Interviewer: The target is a bacterial DUF3224 domain-containing protein, and the binder is an antibody Fv.

Target: MEASKGTWGGEHIGLEVTEAGGRVEYDCAHGTIDQTIRTDAGGGFRLRGTHVRERGGPVRKGEPEERHPAVYEGRIEGDTMTLTVRESDTGQPVGTFALTFGRQPRVMKCR

Starting design: VH: QVQLQQSGPELVRPGVSVKISCKGSGYTFRGYSMHWVKQSHAESLEWIGVIYPIDGEKNYNQKFKDKATMTVDISSSTAYLELARLTSEDSAIYYCARQELGLLYLDYWGQGTLVTVSS VL: DIVMTQTPKFLLVSAGDKVTITCKASQSVNNYLTWYQQKPGQSPKLLIYYASKRYAGVPDRFTGSGYGTDFTFTISTVQAEDLAVYFCQQLYNFPNTFGGGTKVEIK

In silico complex, binder last:
């Protein structure tokens, strides 16, 4: 079953679901879900993508982007999603989030 | 009713391998990862690793990478832990414990499988 | 590996006493810290997750607090049935390490 396309919003997170995956915005980061967001029969999902940490202040040319392979895992029940985002290699969570389909994201971008 | 039913106790000689099972019921098996934990005595829990039935990925504690092999059989909703080349240091109770995808806590544990290695 | 240092190792208390158990992490684990209770002869049971949230059905006398490296677990008014070993676990980094446990006995 595919996740509803469009905006899912929560505290400190916004997810835009598209046909091919999703785009994620956080206060000080952004990321992509690089697979169609499709759940199993119980609503669970575990999808691959990227996570990019954003620096505060001016960005200098040549400064490396903190890009990490990421896993997006969780569960969709109706219009609600629970989501944990992790760096793939360490298992380190970027964060845990609750999102609602059609809710306006509450993101306060750094700077 | 959620249940994690583990296989029975094992009494074995050094050098033998054992394979412990953990059958999940009362929930959607693919919606949860399975963790394995070793308890050598009452105040010693060690994390062995996690396996994800939904995509087959595994992450081992490096300490156990040459000792333990985790597998799953989706059709029977069963996770397995194989322990190789047993020594007396492997004598312990081994637990399976599940984690719902997207939630970072282990909410149900199996009853434990006692492995005793004696010469 | 993140080392979880749990203190004290042993408590002998009377029914009605307050129990306080501490876990310190060797580096930040944010709030990805759980507390378990293991009664004699039983498997561990989840009490507290995300440092401070009680799992369903867990009595109000069990509380947790903390963020980062310093975490506290409290039983406000201990009862005879609370005789157990208590463990913390961090789920921030692999390996998801446990504290050394605290044995609580009721006089």
């Amino acid at each position: 079953m595919e996740a509803s396309k469009g905006t899912w919003g929560g505290e400190h997170i916004g997810l835009e679901v598209t046909e091919a995956g999703g785009r994620v915005e956080y206060d000080c980061a952004h990321g992509t879900i690089d697979q169609t967001i499709r759940t199993d029969a119980g609503g669970g999902f575990r999808l691959r993508g990227t996570h990019v940490r954003e620096r505060g202040g001016p960005v200098r040319k040549g400064e490396p982007e903190e890009r990490h392979p990421a896993v997006y895992e969780g569960r969709i029940e109706g219009d609600t999603m629970t989501l944990t985002v992790r760096e793939s290699d360490t298992g380190q969570p970027v964060g845990t989030f609750a999102l609602t389909f059609g809710r306006q994201p509450r993101v306060m971008k750094c700077r | 009713q959620v249940q994690l039913q583990q296989s029975g106790p094992e009494l074995v000689r050094p050098g033998v391998s054992v394979k412990i099972s953990c059958k999940g019921s009362g929930y959607t098996f693919r919606g949860y990862s399975m963790h394995w934990v070793k308890q050598s005595h009452a105040e010693s829990l060690e994390w062995i690793g996690v396996i994800y039935p939904i995509d087959g990925e595994k992450n081992y504690n490096q300490k156990f990478k040459d000792k333990a092999t985790m597998t799953v059989d989706i059709s029977s909703s069963t996770a397995y832990l194989e322990l190789a080349r047993l020594t007396s240091e492997d004598s312990a109770i081994y637990y399976c414990a599940r984690q719902e995808l997207g939630l970072l806590y282990l909410d149900y544990w199996g009853q434990g499988t006692l492995v005793t290695v004696s010469s | 590996d993140i080392v979880m240092t749990q203190t004290p190792k042993f408590l002998l208390v009377s029914a009605g006493d307050k129990v306080t158990i501490t876990c310190k992490a060797s580096q930040s684990v944010n709030n990805y810290l759980t507390w378990y209770q293991q009664k004699p002869g039983q498997s561990p049971k989840l009490l507290i997750y995300y440092a401070s949230k009680r799992y369903a059905g867990v009595p109000d006398r069990f509380t947790g607090s903390g963020y980062g490296t310093d975490f506290t677990f409290t039983i406000s008014t201990v009862q005879a049935e609370d005789l157990a070993v208590y463990f913390c676990q961090q789920l921030y980094n692999f390996p998801n390490t446990f504290g050394g446990g605290t044995k609580v006995e009721i006089k």

How does the antibody sit?

Designer: Across a set of strands and their neighboring loops. All structures and binding effects here are computed by a model, not measured. Numbering is sequential along each chain; H: and L: mark the heavy and light chains, and target residues have no prefix.

In CDR-H2, H:D55 and H:E57 form salt bridges with R46, while H:Y52 and H:I54 pack against it. In CDR-H3, H:E100 pairs with R75, H:L101 rests on G74, the H:G102 backbone hydrogen-bonds to T84, and H:L104 lies over T84, P93 and T96. CDR-H1 meets G42 through H:T28, and the light chain covers Q92, P93 and T96.

Interviewer: What does H:G31→S do in CDR-H1?

Designer: It is predicted to stabilize the complex greatly. Glycine only grazes D40, in a target loop. Serine hydrogen-bonds to D40 through both backbone and side chain, packs on G42 and bonds to the G44 backbone. A small hydroxyl group seems well suited to this acidic, glycine-rich stretch. This design becomes the current lead.

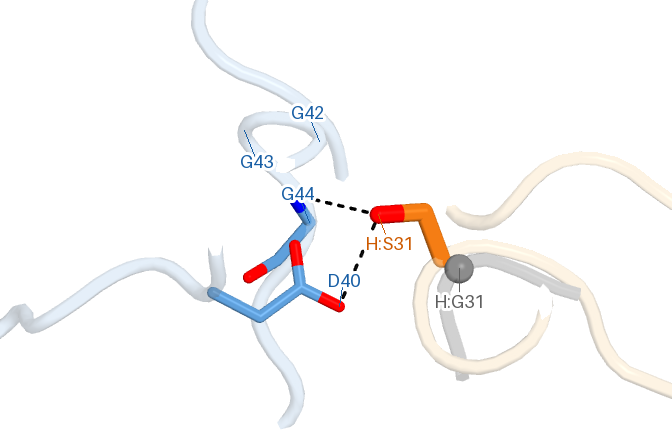
H:G31→S beside D40, G42 and G44, with the old side chain gray, the new one orange and target residues blue. Dashes in these pictures mark polar contacts in a single prediction; the text counts only contacts that most of the models share.

Interviewer: And H:L101→P, in CDR-H3?

Designer: The prediction is a large destabilization. Leucine packs on E73 and G74, but the proline design has no reliable pose, so its contacts are unknown. Proline's shorter reach and constrained backbone may both be at fault.

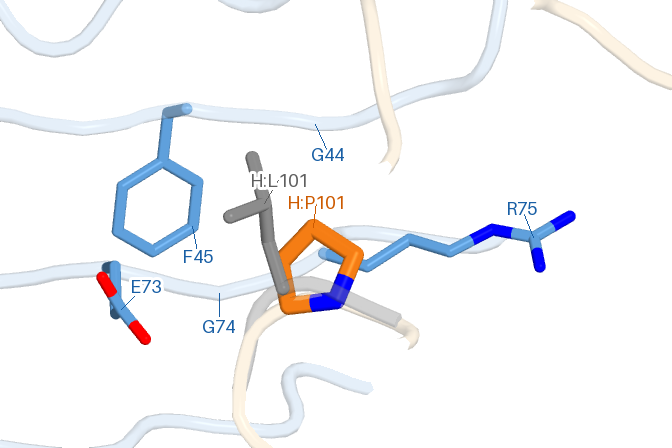
H:L101→P near E73 and G74, overlaid on the earlier design's pose.

Interviewer: What about H:R30→Q/L:L91→A, in CDR-H1 and CDR-L3?

Designer: Together they are predicted to stabilize the complex, and both carry forward in the current lead. The contacts don't show why. Glutamine, like arginine, only brushes D40. Alanine keeps leucine's faint contact with R86 but not with P93, and L:Y32 stops packing on T96. Neither mutation can take the credit alone.

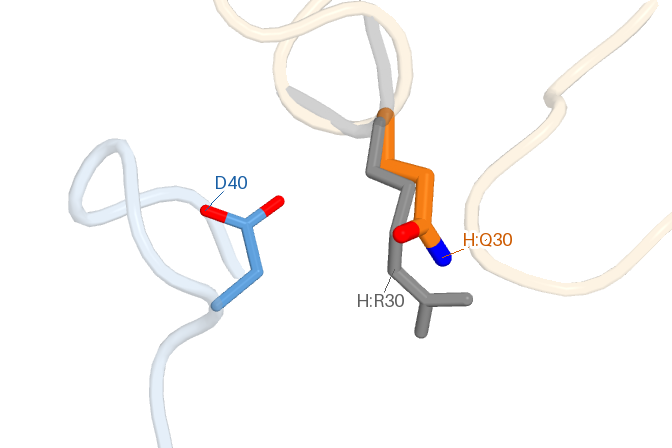
H:R30→Q beside D40.

Interviewer: How does H:G102→D/H:L104→I fare in CDR-H3?

Designer: The pair is predicted to destabilize the complex severely. Both original residues contact T84, glycine by a backbone hydrogen bond and leucine by packing, and the new design cannot be placed with confidence. Aspartate adds charge near E73, and isoleucine branches closer to the backbone; either could upset the fit.

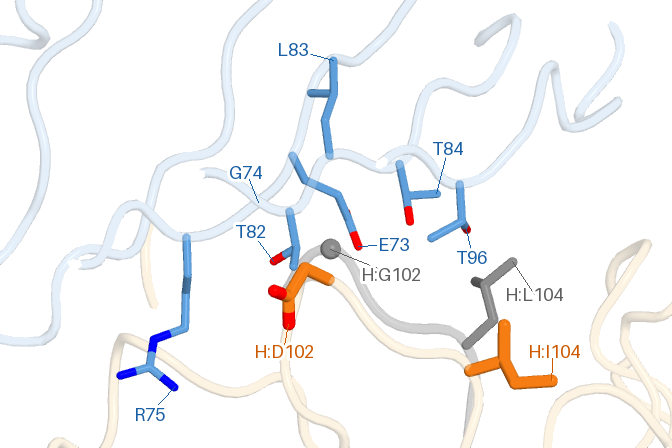
H:G102→D/H:L104→I near E73, T82 and T84, overlaid on the earlier design's pose.

Interviewer: What happens with H:Y32→N in CDR-H1?

Designer: It is predicted to destabilize the complex. Both residues barely reach R75. Elsewhere, H:S31 and H:G102 gain backbone hydrogen bonds to R75 and E73 respectively, and H:L104 packs on P93, while H:L103 leaves T82. These shifts offer no clear explanation.

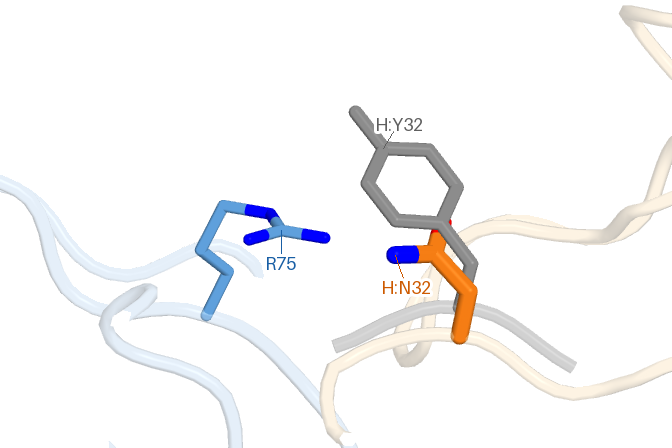
H:Y32→N beside R75.

Interviewer: And H:L104→Y, in CDR-H3?

Designer: A large loss of stability is predicted. Leucine packs on T84, whereas tyrosine leaves the binding pose uncertain. Its long, rigid ring may be too much for the space over that strand.

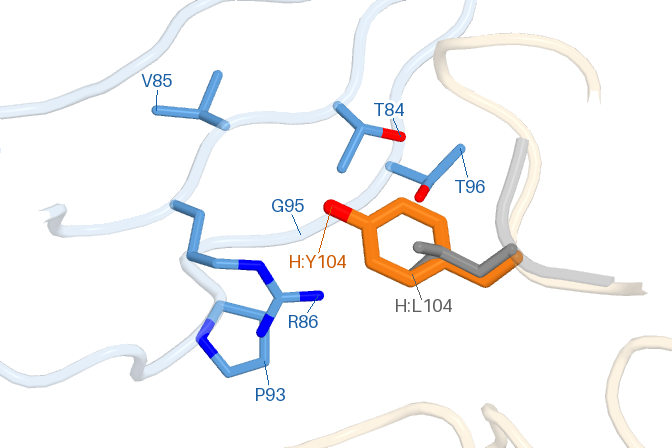
H:L104→Y near T84, P93 and T96, overlaid on the earlier design's pose.

Interviewer: What does H:Q30→T do in CDR-H1?

Designer: Threonine is predicted to stabilize the complex, and this design takes over as the current lead. It hydrogen-bonds to D40, which glutamine hardly reaches, probably because its hydroxyl sits at a better distance from the carboxylate. L:Y32 and L:Y92 also gain packing on P93 and Q92 respectively, although H:S31 loses its bond to G44 and H:L103 its packing on T82.

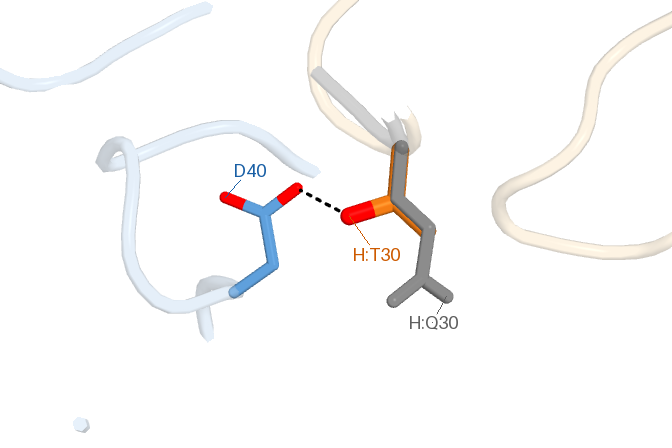
H:Q30→T beside D40.

Interviewer: How about H:S31→L/H:G102→P, in CDR-H1 and CDR-H3?

Designer: That design is predicted to be far less stable as a complex. Leucine trades serine's hydrogen bonds to D40 for packing on D40 and G42, a poor chemical match for a carboxylate. Proline keeps the backbone bond to T84 and adds packing on E73, G74 and T82. However, H:T28 comes off G42, H:E100 stops packing on R75, and H:L101 leaves G74. The blame cannot be divided between the two mutations.

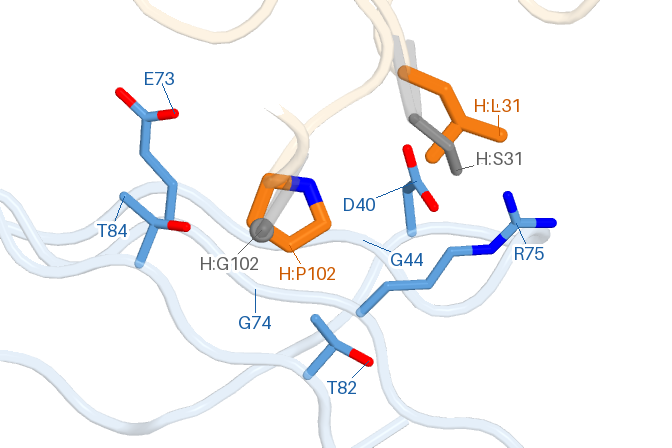
H:S31→L/H:G102→P with D40, E73, G74, T82 and T84.

Interviewer: What does H:L101→P do on the current lead?

Designer: Here too it is predicted to destabilize the complex greatly, this time with a pose to inspect. Leucine spans G44, E73 and G74, while proline covers only G74. L:Y50 gains a hydrogen bond and packing with T96, apparently too little to compensate. Target glycines leave their strand backbone exposed, and leucine's reach probably helps cover it.

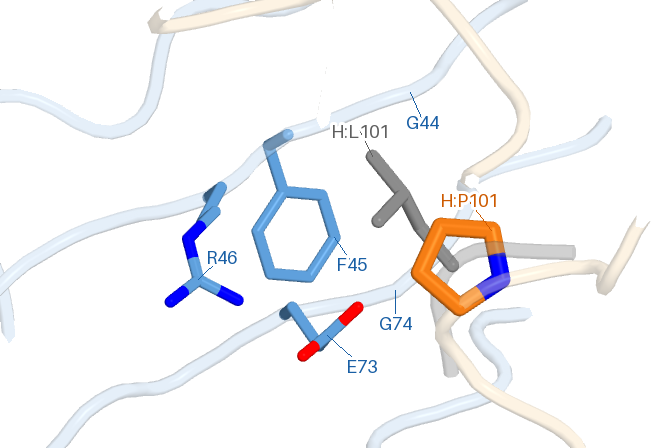
H:L101→P with G44, E73 and G74.

Interviewer: And H:Y32→S, in CDR-H1?

Designer: Predicted stability is essentially unchanged, so the current lead stays. Tyrosine's faint contact with R75 disappears, serine makes no lasting contact, and H:S31 regains its bond to the G44 backbone. The ring looks dispensable, so its loss alone is unlikely to explain the asparagine result.

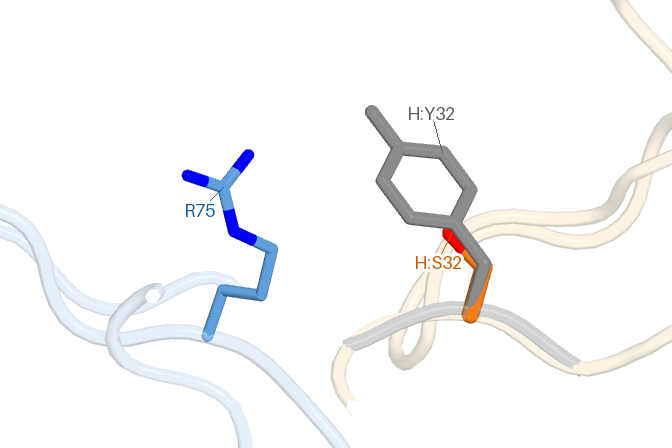
H:Y32→S beside R75.

Interviewer: What comes of H:S31→N/L:Y32→F, in CDR-H1 and CDR-L1?

Designer: The complex is predicted to be strongly destabilized. In the current lead, H:S31 bonds to D40, and L:Y32 packs on P93 and hydrogen-bonds to the T96 backbone. The new design has no dependable pose. Both mutations remove a hydroxyl from a hydrogen-bonding residue, and either could be responsible.

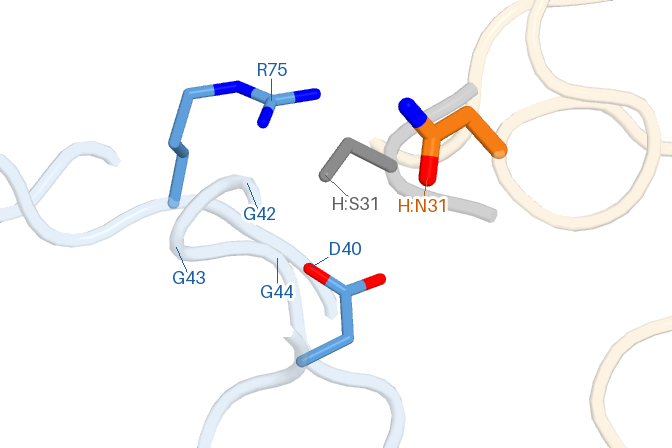
H:S31→N near D40, G42 and G44.

Interviewer: What about H:T28→Y, in CDR-H1?

Designer: It is predicted to leave stability about where it is, and isn't carried forward. Tyrosine keeps threonine's packing on G42 and extends to A41, while L:Y32 shifts its packing from P93 to T96. This edge of the interface seems to accept a ring without rewarding it.

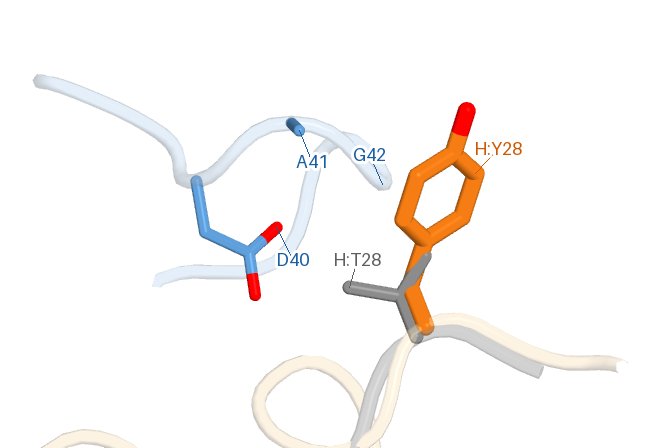
H:T28→Y with D40, A41 and G42.

Interviewer: How does H:D55→W fare in CDR-H2?

Designer: Tryptophan is predicted to destabilize the complex sharply. Aspartate forms a salt bridge with R46, and no trustworthy pose emerges once it is replaced. Losing the negative charge beside an arginine is a likely cause, though the added bulk may also matter.

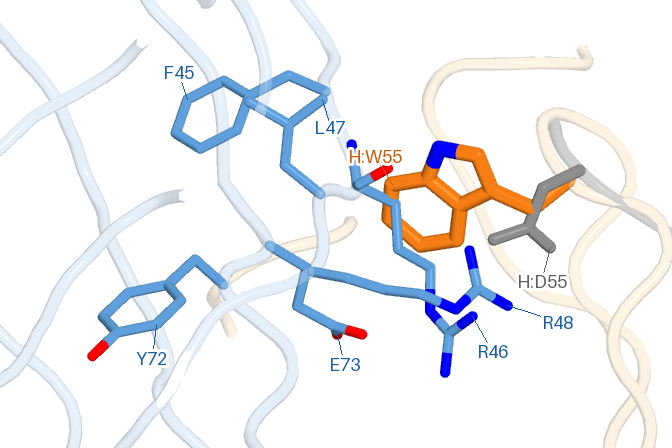
H:D55→W near F45, R46 and R48, overlaid on the earlier design's pose.

Interviewer: And H:G102→R, in CDR-H3?

Designer: The model predicts a major destabilization. Glycine's backbone bonds to T84, while the arginine design finds no settled pose. This mutation stands alone, so the loss traces to this position. Designs with aspartate or proline here also fare poorly, though alongside other mutations. The loop may need glycine's small size or flexibility to lie against the strands.

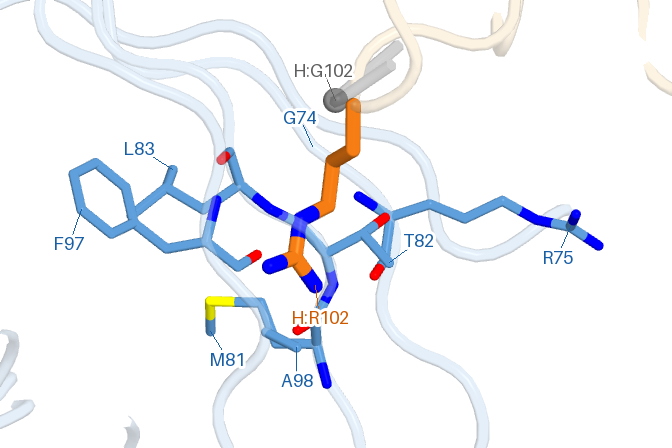
H:G102→R near G74, R75 and T82, overlaid on the earlier design's pose.

Interviewer: What does L:Y92→L do in CDR-L3?

Designer: Its predicted effect on stability is neutral, so tyrosine stays. Leucine keeps the backbone hydrogen bond to R86 and the packing on P93. It gives up tyrosine's hydrogen bond and packing with Q92, and L:Y32 comes off P93. Those contacts seem to contribute little here.

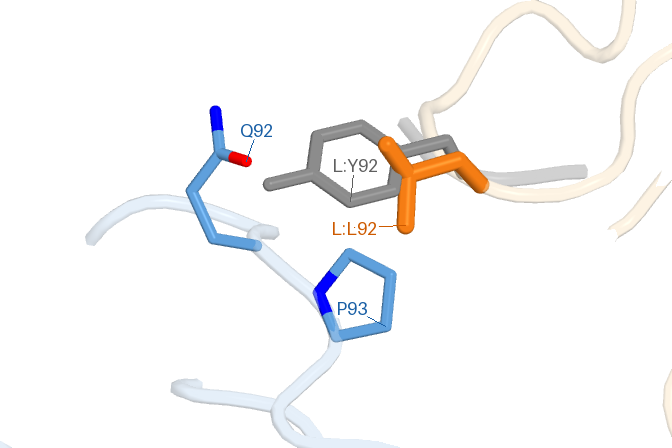
L:Y92→L with Q92 and P93.

Interviewer: Which design is best overall?

Designer: The one carrying H:R30→T/H:G31→S/L:L91→A, predicted to form a much more stable complex than the starting design, with a confidently modelled interface.

Final design: VH: QVQLQQSGPELVRPGVSVKISCKGSGYTFTSYSMHWVKQSHAESLEWIGVIYPIDGEKNYNQKFKDKATMTVDISSSTAYLELARLTSEDSAIYYCARQELGLLYLDYWGQGTLVTVSS VL: DIVMTQTPKFLLVSAGDKVTITCKASQSVNNYLTWYQQKPGQSPKLLIYYASKRYAGVPDRFTGSGYGTDFTFTISTVQAEDLAVYFCQQAYNFPNTFGGGTKVEIK

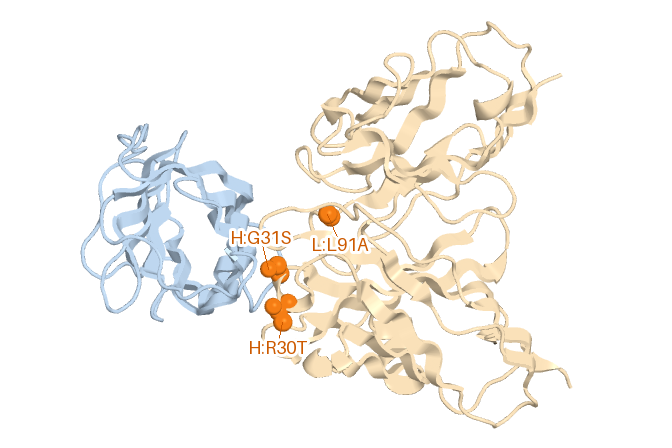
The whole final complex, with the target pale blue, the binder pale orange and side chains that differ from the start as orange spheres.

Interviewer: What does this target want from a binder?

Designer: The predictions favor small hydroxyl side chains facing D40, as in H:T30 and H:S31. They favor acids opposite the arginines: H:D55 at R46, with H:E57 at R46 and R48 and H:E100 at R75 also forming salt bridges, though those two are untested. Over the central strands, they favor leucine at H:101 and H:104 with glycine at H:102. On the light chain, L:Y32 holds P93 and T96, but its importance is not isolated.

There is some freedom at H:28, which accepts tyrosine, L:92, which accepts leucine, and H:32, which accepts serine but not asparagine. The predictions argue against proline at H:101, bulky replacements at H:102 or H:104, and trading the H:D55 charge for a large aromatic ring.